The target is N-acetylmuramic acid 6-phosphate etherase from Actinomycetes.

Target sequence, possibly a single domain: MPIIYIDGPPGLSQSAKKELVQEVTRAADEAYHVPDVRIWLRETPAADYAQDGVLGAQVRPIATLEAPELSSIETKRRLVARIDAALTAAYDGHADTGSNMVFLNGYPLTQVGFAGRMQSDVPEMVELARQLAG

Starting minibinder: HMTPEEKAETEREIIRNGREERERLERELPEAERAAEEARRSGSPEAPLRLAIASFAIYQYRVMLENVDPNTNRQLRALNA

Modelled complex:
Amino acid sequence: MPIIYIDGPPGLSQSAKKELVQEVTRAADEAYHVPDVRIWLRETPAADYAQDGVLGAQVRPIATLEAPELSSIETKRRLVARIDAALTAAYDGHADTGSNMVFLNGYPLTQVGFAGRMQSDVPEMVELARQLAG
Amino acid sequence: HMTPEEKAETEREIIRNGREERERLERELPEAERAAEEARRSGSPEAPLRLAIASFAIYQYRVMLENVDPNTNRQLRALNA
């Protein structure tokens, strides 16, 4: 259940958006091995973006991943690099892609619900998390 | 404000999206079930992880399938309110 927010400027073509979400989905699949990858592409015009207290600065893309904790730093390194490359490819010419940020927010199973059920109560999820830690 | 034409188009889109989601899940669920079965028979070191992945996918796909029609109906009711 990787939940992914991508914040960037407006102006990407539909094909660029498609390529971005496909590459980010592939990166998440390779790292987490769980279904239900959800991506929100959020567009922030420069007028609504502030850098160090100044509105109208050049937008710097961010990807924020809410997903189960990964135990391998090597897997995290590859995931960060692959997401950064996807942002760079999509936003080249639209944003300061040299300043991308990628956040890997690992959540515990006691802090995530799906379809109204706490995931620490789901045997399948508990077993998957044990195997991924392992 | 939505015109009658826009409302009719949105209604068709809601119905189409629900149908496409059901069709996708009906393809993917049996694949996850086959992957779970193959992992149960496998003696490889990776079999426990593959079984856990497939078993969780089965759980999620079943929940999603159960929600396809209720979600479509909620959207249609909201559109026509």

All structures and binding effects described here are computed predictions, and none has been measured.

## Design 1: p.Leu49Ser

Leu49, on the binder's second helix, rests against target Gln131. With serine there, predicted affinity decreases, and no reliable binding pose emerges. A short polar side chain probably cannot replace leucine's nonpolar surface. The starting sequence remains the parent, the best design so far, on which each new one is built and judged.

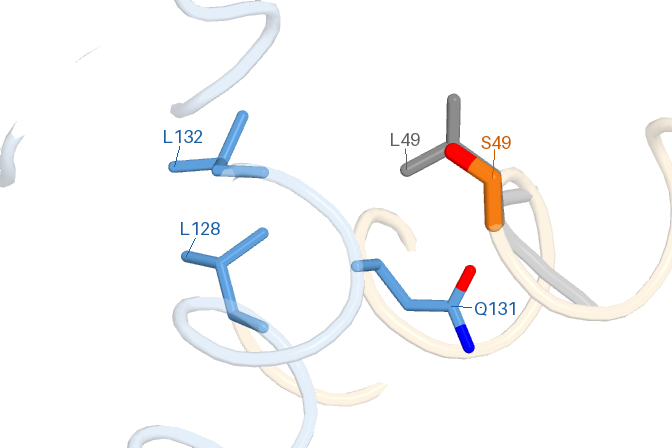
Binder p.Leu49Ser, with the old side chain in gray, the new one in orange, and target Leu128, Gln131 and Leu132 in blue. These views use one predicted model apiece and draw its polar contacts as dashes; only those that persist from model to model count as bonds in the text.

## Design 2: p.Leu49Gly

Glycine removes the same side chain from beside target Gln131 altogether. Predicted affinity decreases sharply, and the binder's placement is uncertain. Beyond the lost packing, glycine's flexibility may weaken the helix.

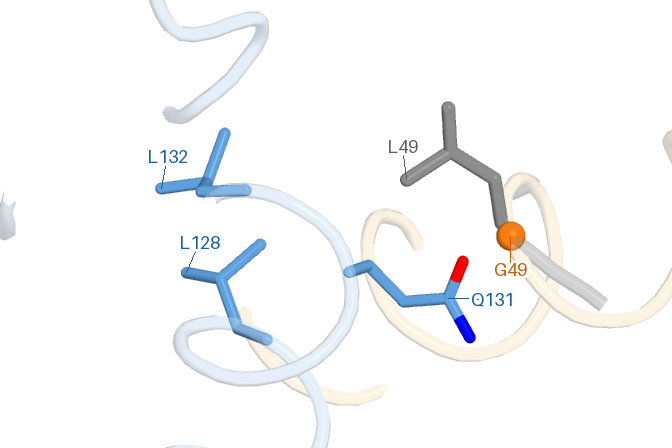
Binder p.Leu49Gly beside target Leu128, Gln131 and Leu132.

## Design 3: p.Gln60Tyr

Binder Gln60, further along that helix, touches target Met1 and Phe114. Tyrosine is predicted to be advantageous, and this design becomes the parent. The ring keeps Phe114 and trades Met1 for Pro35 and Asp36, while binder Tyr61 loses Pro35. A broad aromatic face likely bridges these target loops better than a flexible amide.

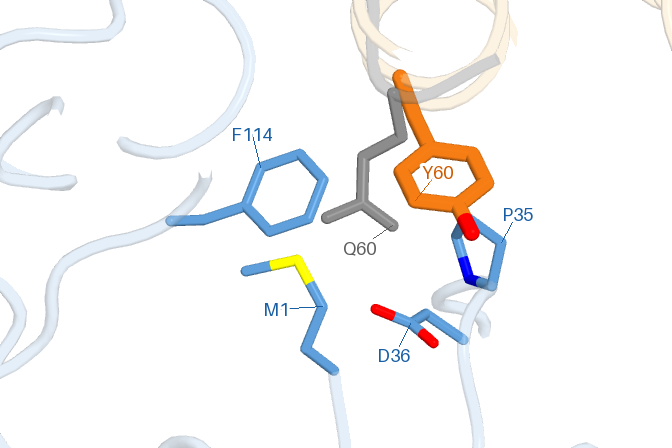
Binder p.Gln60Tyr among target Met1, Pro35, Asp36 and Phe114.

## Design 4: p.Phe56Tyr

This substitution adds a hydroxyl to binder Phe56, which sits among target Met1, Pro35, Glu124, Met125 and Leu128. Predicted affinity is essentially unchanged, so the parent stays. Tyrosine retains those neighbors and hydrogen-bonds to target Gln119, perhaps only repaying the cost of taking the hydroxyl out of water.

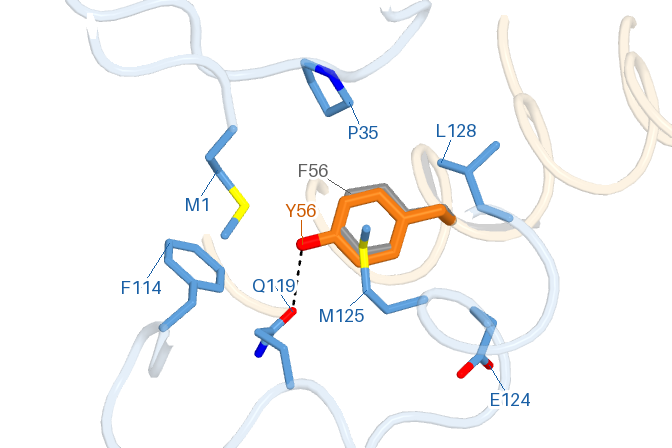
Binder p.Phe56Tyr with target residues including Pro35, Gln119, Met125 and Leu128.

## Design 5: p.Ala52Tyr

Binder Ala52 lies against Glu127, Leu128 and Gln131 on a target helix. Tyrosine here is far inferior by the score and yields no dependable pose. The helices probably approach too closely to admit a ring.

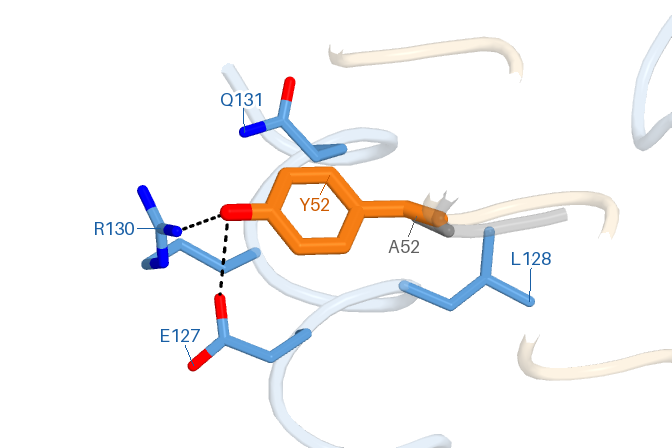
Binder p.Ala52Tyr facing target Glu127, Leu128, Arg130 and Gln131.

## Design 6: p.Pro48Ala/p.Tyr59Arg

In the parent, Pro48 grazes target Gln131, and Tyr59 leans on target Val122 and Glu124. Replacing both is predicted to be severely damaging, and the complex cannot be modelled with confidence. Lost aromatic packing is a plausible cause, but the two substitutions cannot be separated.

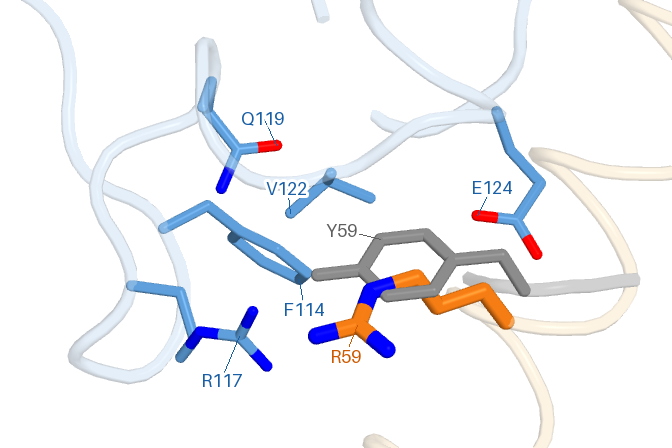
Binder p.Tyr59Arg with target Phe114, Arg117, Gln119, Val122 and Glu124.

## Design 7: p.Ala52Glu

Glutamate now replaces the alanine facing target Glu127, Leu128 and Gln131. Predicted affinity decreases steeply, with no convincing pose. As with tyrosine, crowding is likely, possibly compounded by repulsion from Glu127.

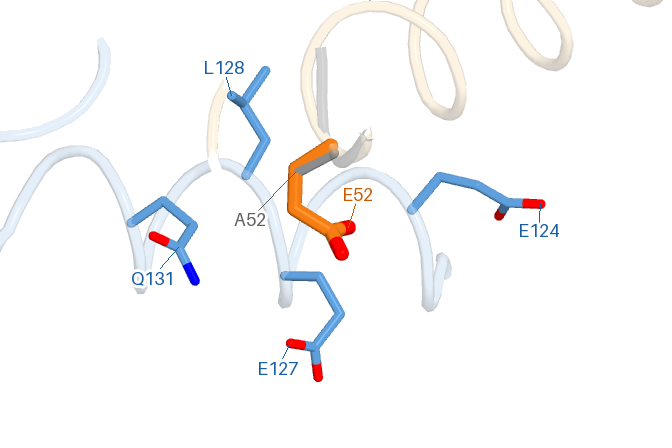
Binder p.Ala52Glu facing target Glu124, Glu127, Leu128 and Gln131.

## Design 8: p.Ser55Leu

Binder Ser55 only brushes target Glu124. Leucine is predicted to be tolerated, without a gain, and is not kept. Its contact is equally slight, suggesting a position on the rim, although binder Leu49 picks up target Leu132.

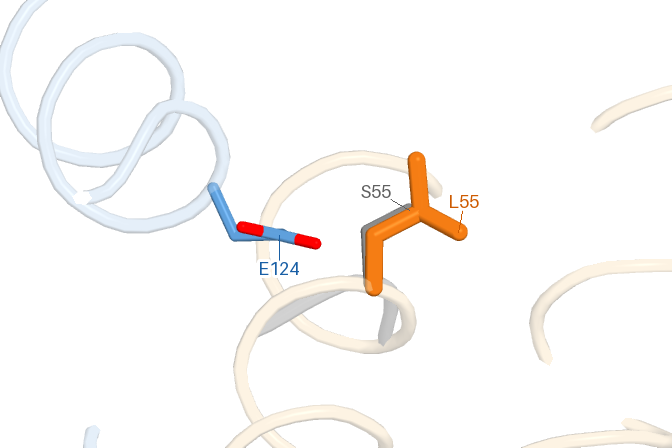
Binder p.Ser55Leu near target Glu124.

## Design 9: p.Ser55Ala/p.Tyr60Gln

Alanine replaces the serine skimming target Glu124, while the tyrosine on target Pro35, Asp36 and Phe114 reverts to glutamine. The design is inferior to the parent by the score. Gln60 keeps only Phe114. Elsewhere in the binder, Tyr59 gains Phe114, and Ala57 and Tyr61 take over Pro35 from Phe56. Given design 3, the missing tyrosine is the likelier cause.

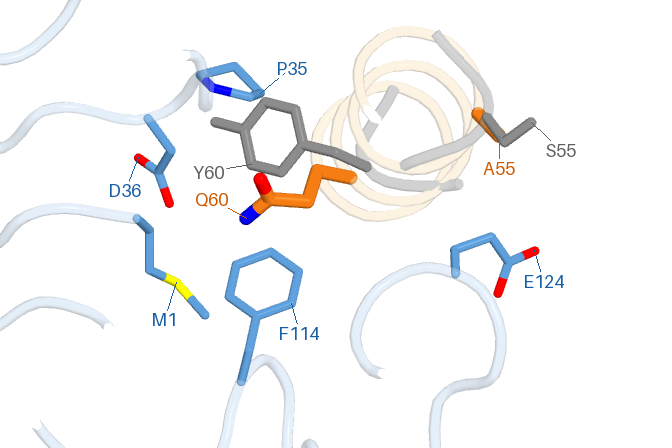
Binder p.Ser55Ala/p.Tyr60Gln with target Met1, Pro35, Asp36, Phe114 and Glu124.

## Design 10: p.Leu25His

Leu25, on the binder's first helix, has no persistent contact with the target. Histidine leaves predicted affinity about level and is not adopted. It makes no lasting contact either, which probably explains the indifference.

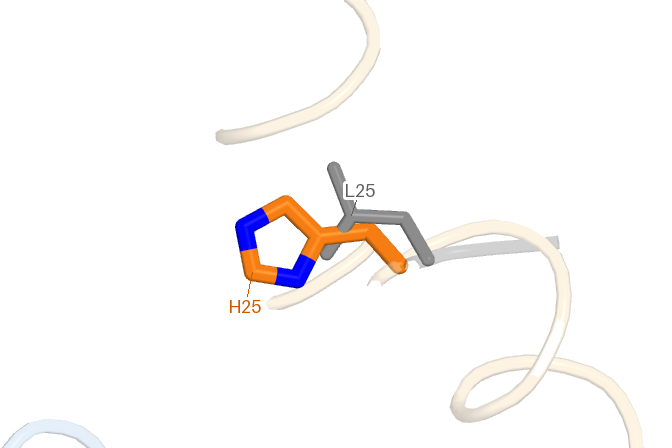
Binder p.Leu25His, with no target residue near enough to draw.

## Design 11: p.Tyr60Ile

A branched aliphatic side chain replaces the ring lying on target Pro35, Asp36 and Phe114. Predicted affinity decreases. Isoleucine touches Met1 and Phe114, while binder Tyr59 gains Phe114 and binder Met64 gains Asp36. Hydrophobicity alone seems insufficient without tyrosine's shape and reach.

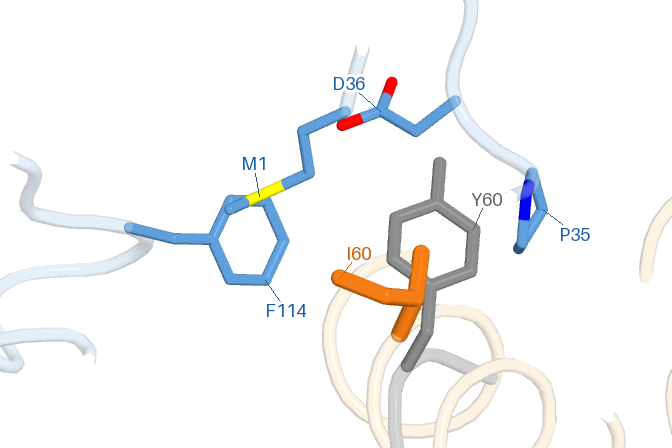
Binder p.Tyr60Ile among target Met1, Pro35, Asp36 and Phe114.

## Design 12: p.Phe56Ile/p.Ala57His

Binder Phe56 contacts target Met1, Pro35, Glu124, Met125 and Leu128, whereas its neighbor Ala57 has no regular partner. The double substitution is superior by the score and becomes the parent. Ile56 keeps Pro35, Glu124 and Met125, and His57 also meets Pro35. Binder Tyr60 now hydrogen-bonds to target Gln119, while binder Leu49 and Ser55 settle against target Leu132 and Glu124, respectively. Less bulk at 56 may let the helix seat better, but neither substitution can be credited alone.

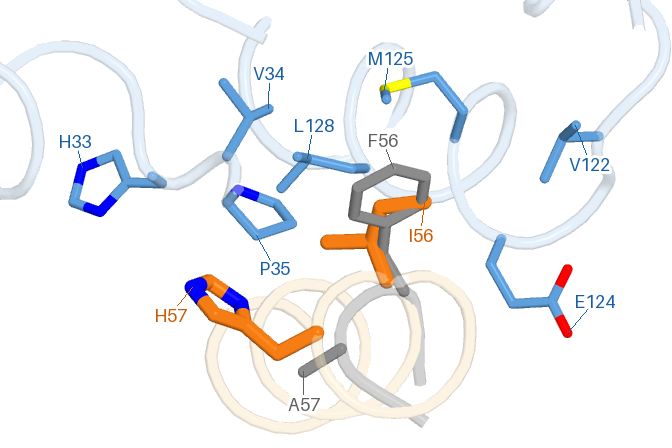
Binder p.Phe56Ile/p.Ala57His with target residues including His33, Pro35, Glu124 and Met125.

## Design 13: p.Ser55Arg

Arginine brings a positive charge to where binder Ser55 meets target Glu124. Predicted affinity hardly moves, and serine stays. Arg55 lies against Glu124 with no evident salt bridge, and binder Tyr60 loses its packing against target Gln119. Water may screen the charges at this edge.

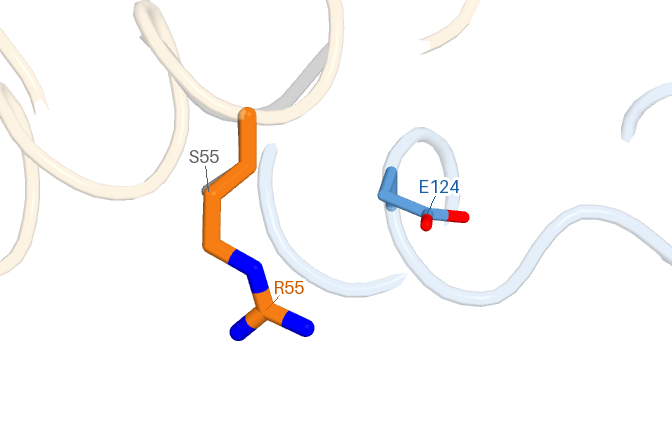
Binder p.Ser55Arg near target Glu124.

## Design 14: p.Val63Ile

Binder Val63, which touches target Phe114, grows by one carbon. The change is predicted to be neutral and is not carried forward. Ile63 keeps Phe114, but binder Met64 loses both Phe114 and target Asp36, so the added bulk may merely redistribute packing.

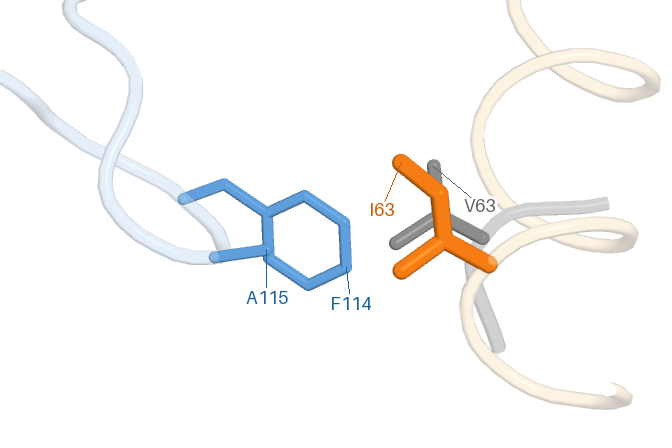
Binder p.Val63Ile beside target Phe114 and Ala115.

## Design 15: p.Tyr60Trp

Binder Tyr60 by now contacts target Met1, Pro35, Asp36, Phe114, Gln119 and Met125, with a hydrogen bond to Gln119. Tryptophan is predicted to be damaging. It has the same neighbors but bonds to Asp36 instead, and binder Met64 loses Asp36 and Phe114. The larger ring probably places its donor less favorably and may displace the methionine.

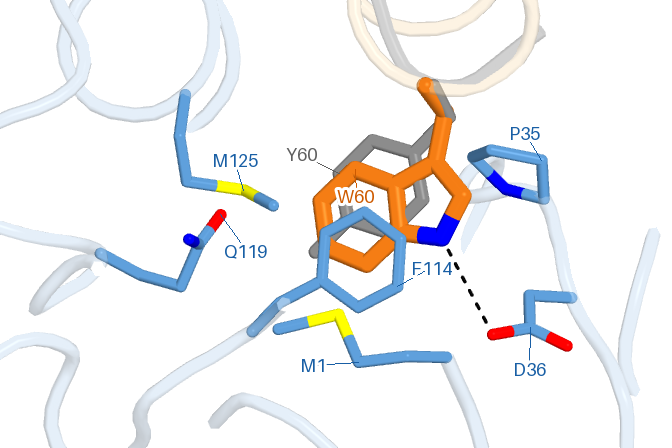
Binder p.Tyr60Trp among target Met1, Pro35, Asp36, Phe114, Gln119 and Met125.

## Design 16: p.Ser55Tyr

An aromatic ring replaces the serine next to target Glu124. By the score this design roughly ties with the parent, which is retained. Tyrosine finds no partner beyond Glu124, consistent with a side chain pointing largely into solvent.

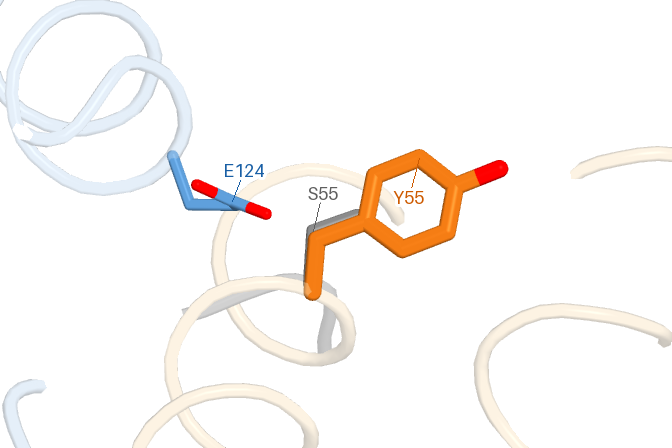
Binder p.Ser55Tyr near target Glu124.

## Design 17: p.Ile56Ala

Binder Ile56, against target Pro35, Glu124 and Met125, is trimmed to a methyl group. Predicted affinity increases, making this the parent. Ala56 touches Pro35 and target Leu128, binder Ile53 also reaches Leu128, and binder Ser55 eases off Glu124. A small residue here may let the surrounding side chains fit more closely.

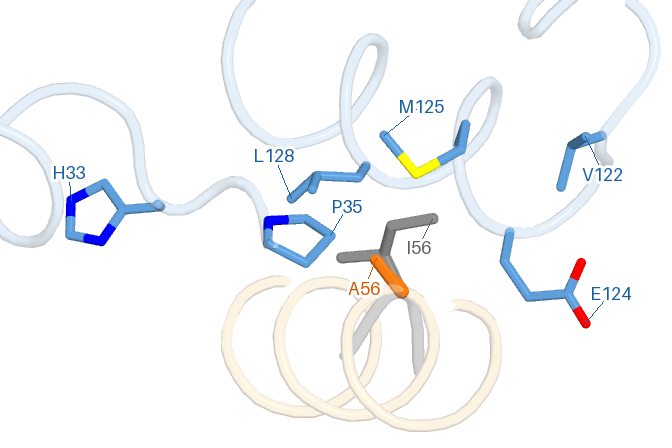
Binder p.Ile56Ala with target residues including Pro35, Glu124, Met125 and Leu128.

## Design 18: p.Leu49His/p.Ser55Asn

The parent's Leu49 rests on target Gln131 and Leu132, while its Ser55 just reaches target Glu124. With both replaced, predicted affinity decreases. His49 contacts Gln131 and hydrogen-bonds to its side chain and backbone, but loses Leu132, and Asn55 remains marginal. Binder His57 and Tyr59 gain target Val34 and Met125, respectively. Since position 55 accepts varied residues, losing leucine's nonpolar packing is the likelier cause, though histidine is not tested alone.

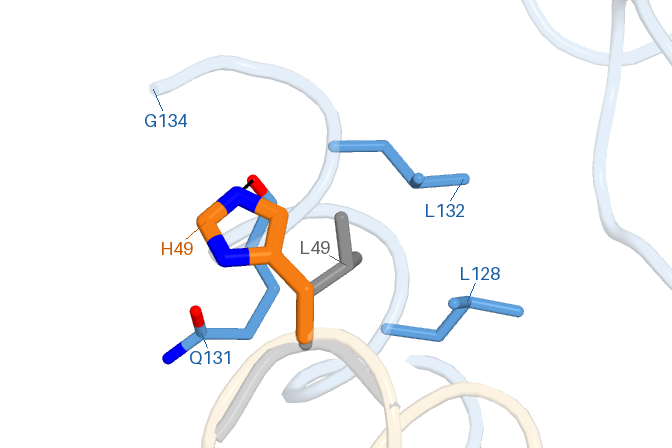
Binder p.Leu49His beside target Leu128, Gln131, Leu132 and Gly134.

## What the target wants

The best overall is design 17, which carries p.Phe56Ala/p.Ala57His/p.Gln60Tyr relative to the start. It is far superior to the starting binder by the score, and its interface is modelled with confidence.

Final sequence: HMTPEEKAETEREIIRNGREERERLERELPEAERAAEEARRSGSPEAPLRLAIASAHIYYYRVMLENVDPNTNRQLRALNA

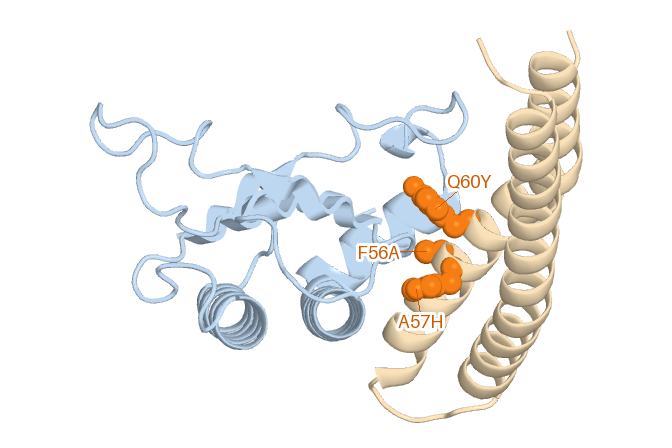
The final complex, with the target in pale blue, the binder in pale orange, and side chains that differ from the start as orange spheres.

The predictions favor an interface carried by one face of the binder's second helix. At its center is Tyr60, which spans target Pro35, Asp36 and Phe114 and hydrogen-bonds to Gln119. Glutamine, isoleucine and tryptophan all fare worse there. Alanine is favored at binder positions 52 and 56, both against target Leu128, and leucine at 49, against target Gln131 and Leu132.

Around this core, binder Ile53 meets target His33 and Leu128, His57 meets target Pro35, Tyr59 covers target Val122 and Glu124, and Val63 and Met64 share target Phe114. Their individual contributions are not established, though isoleucine serves about as well at 63. Binder position 55 accepts varied side chains without predicted benefit.

The predictions argue against bulk or negative charge at binder position 52, small or polar residues at 49, and the pair p.Pro48Ala/p.Tyr59Arg. Overall, they appear to reward a close fit more than larger side chains or extra hydrogen bonds alone.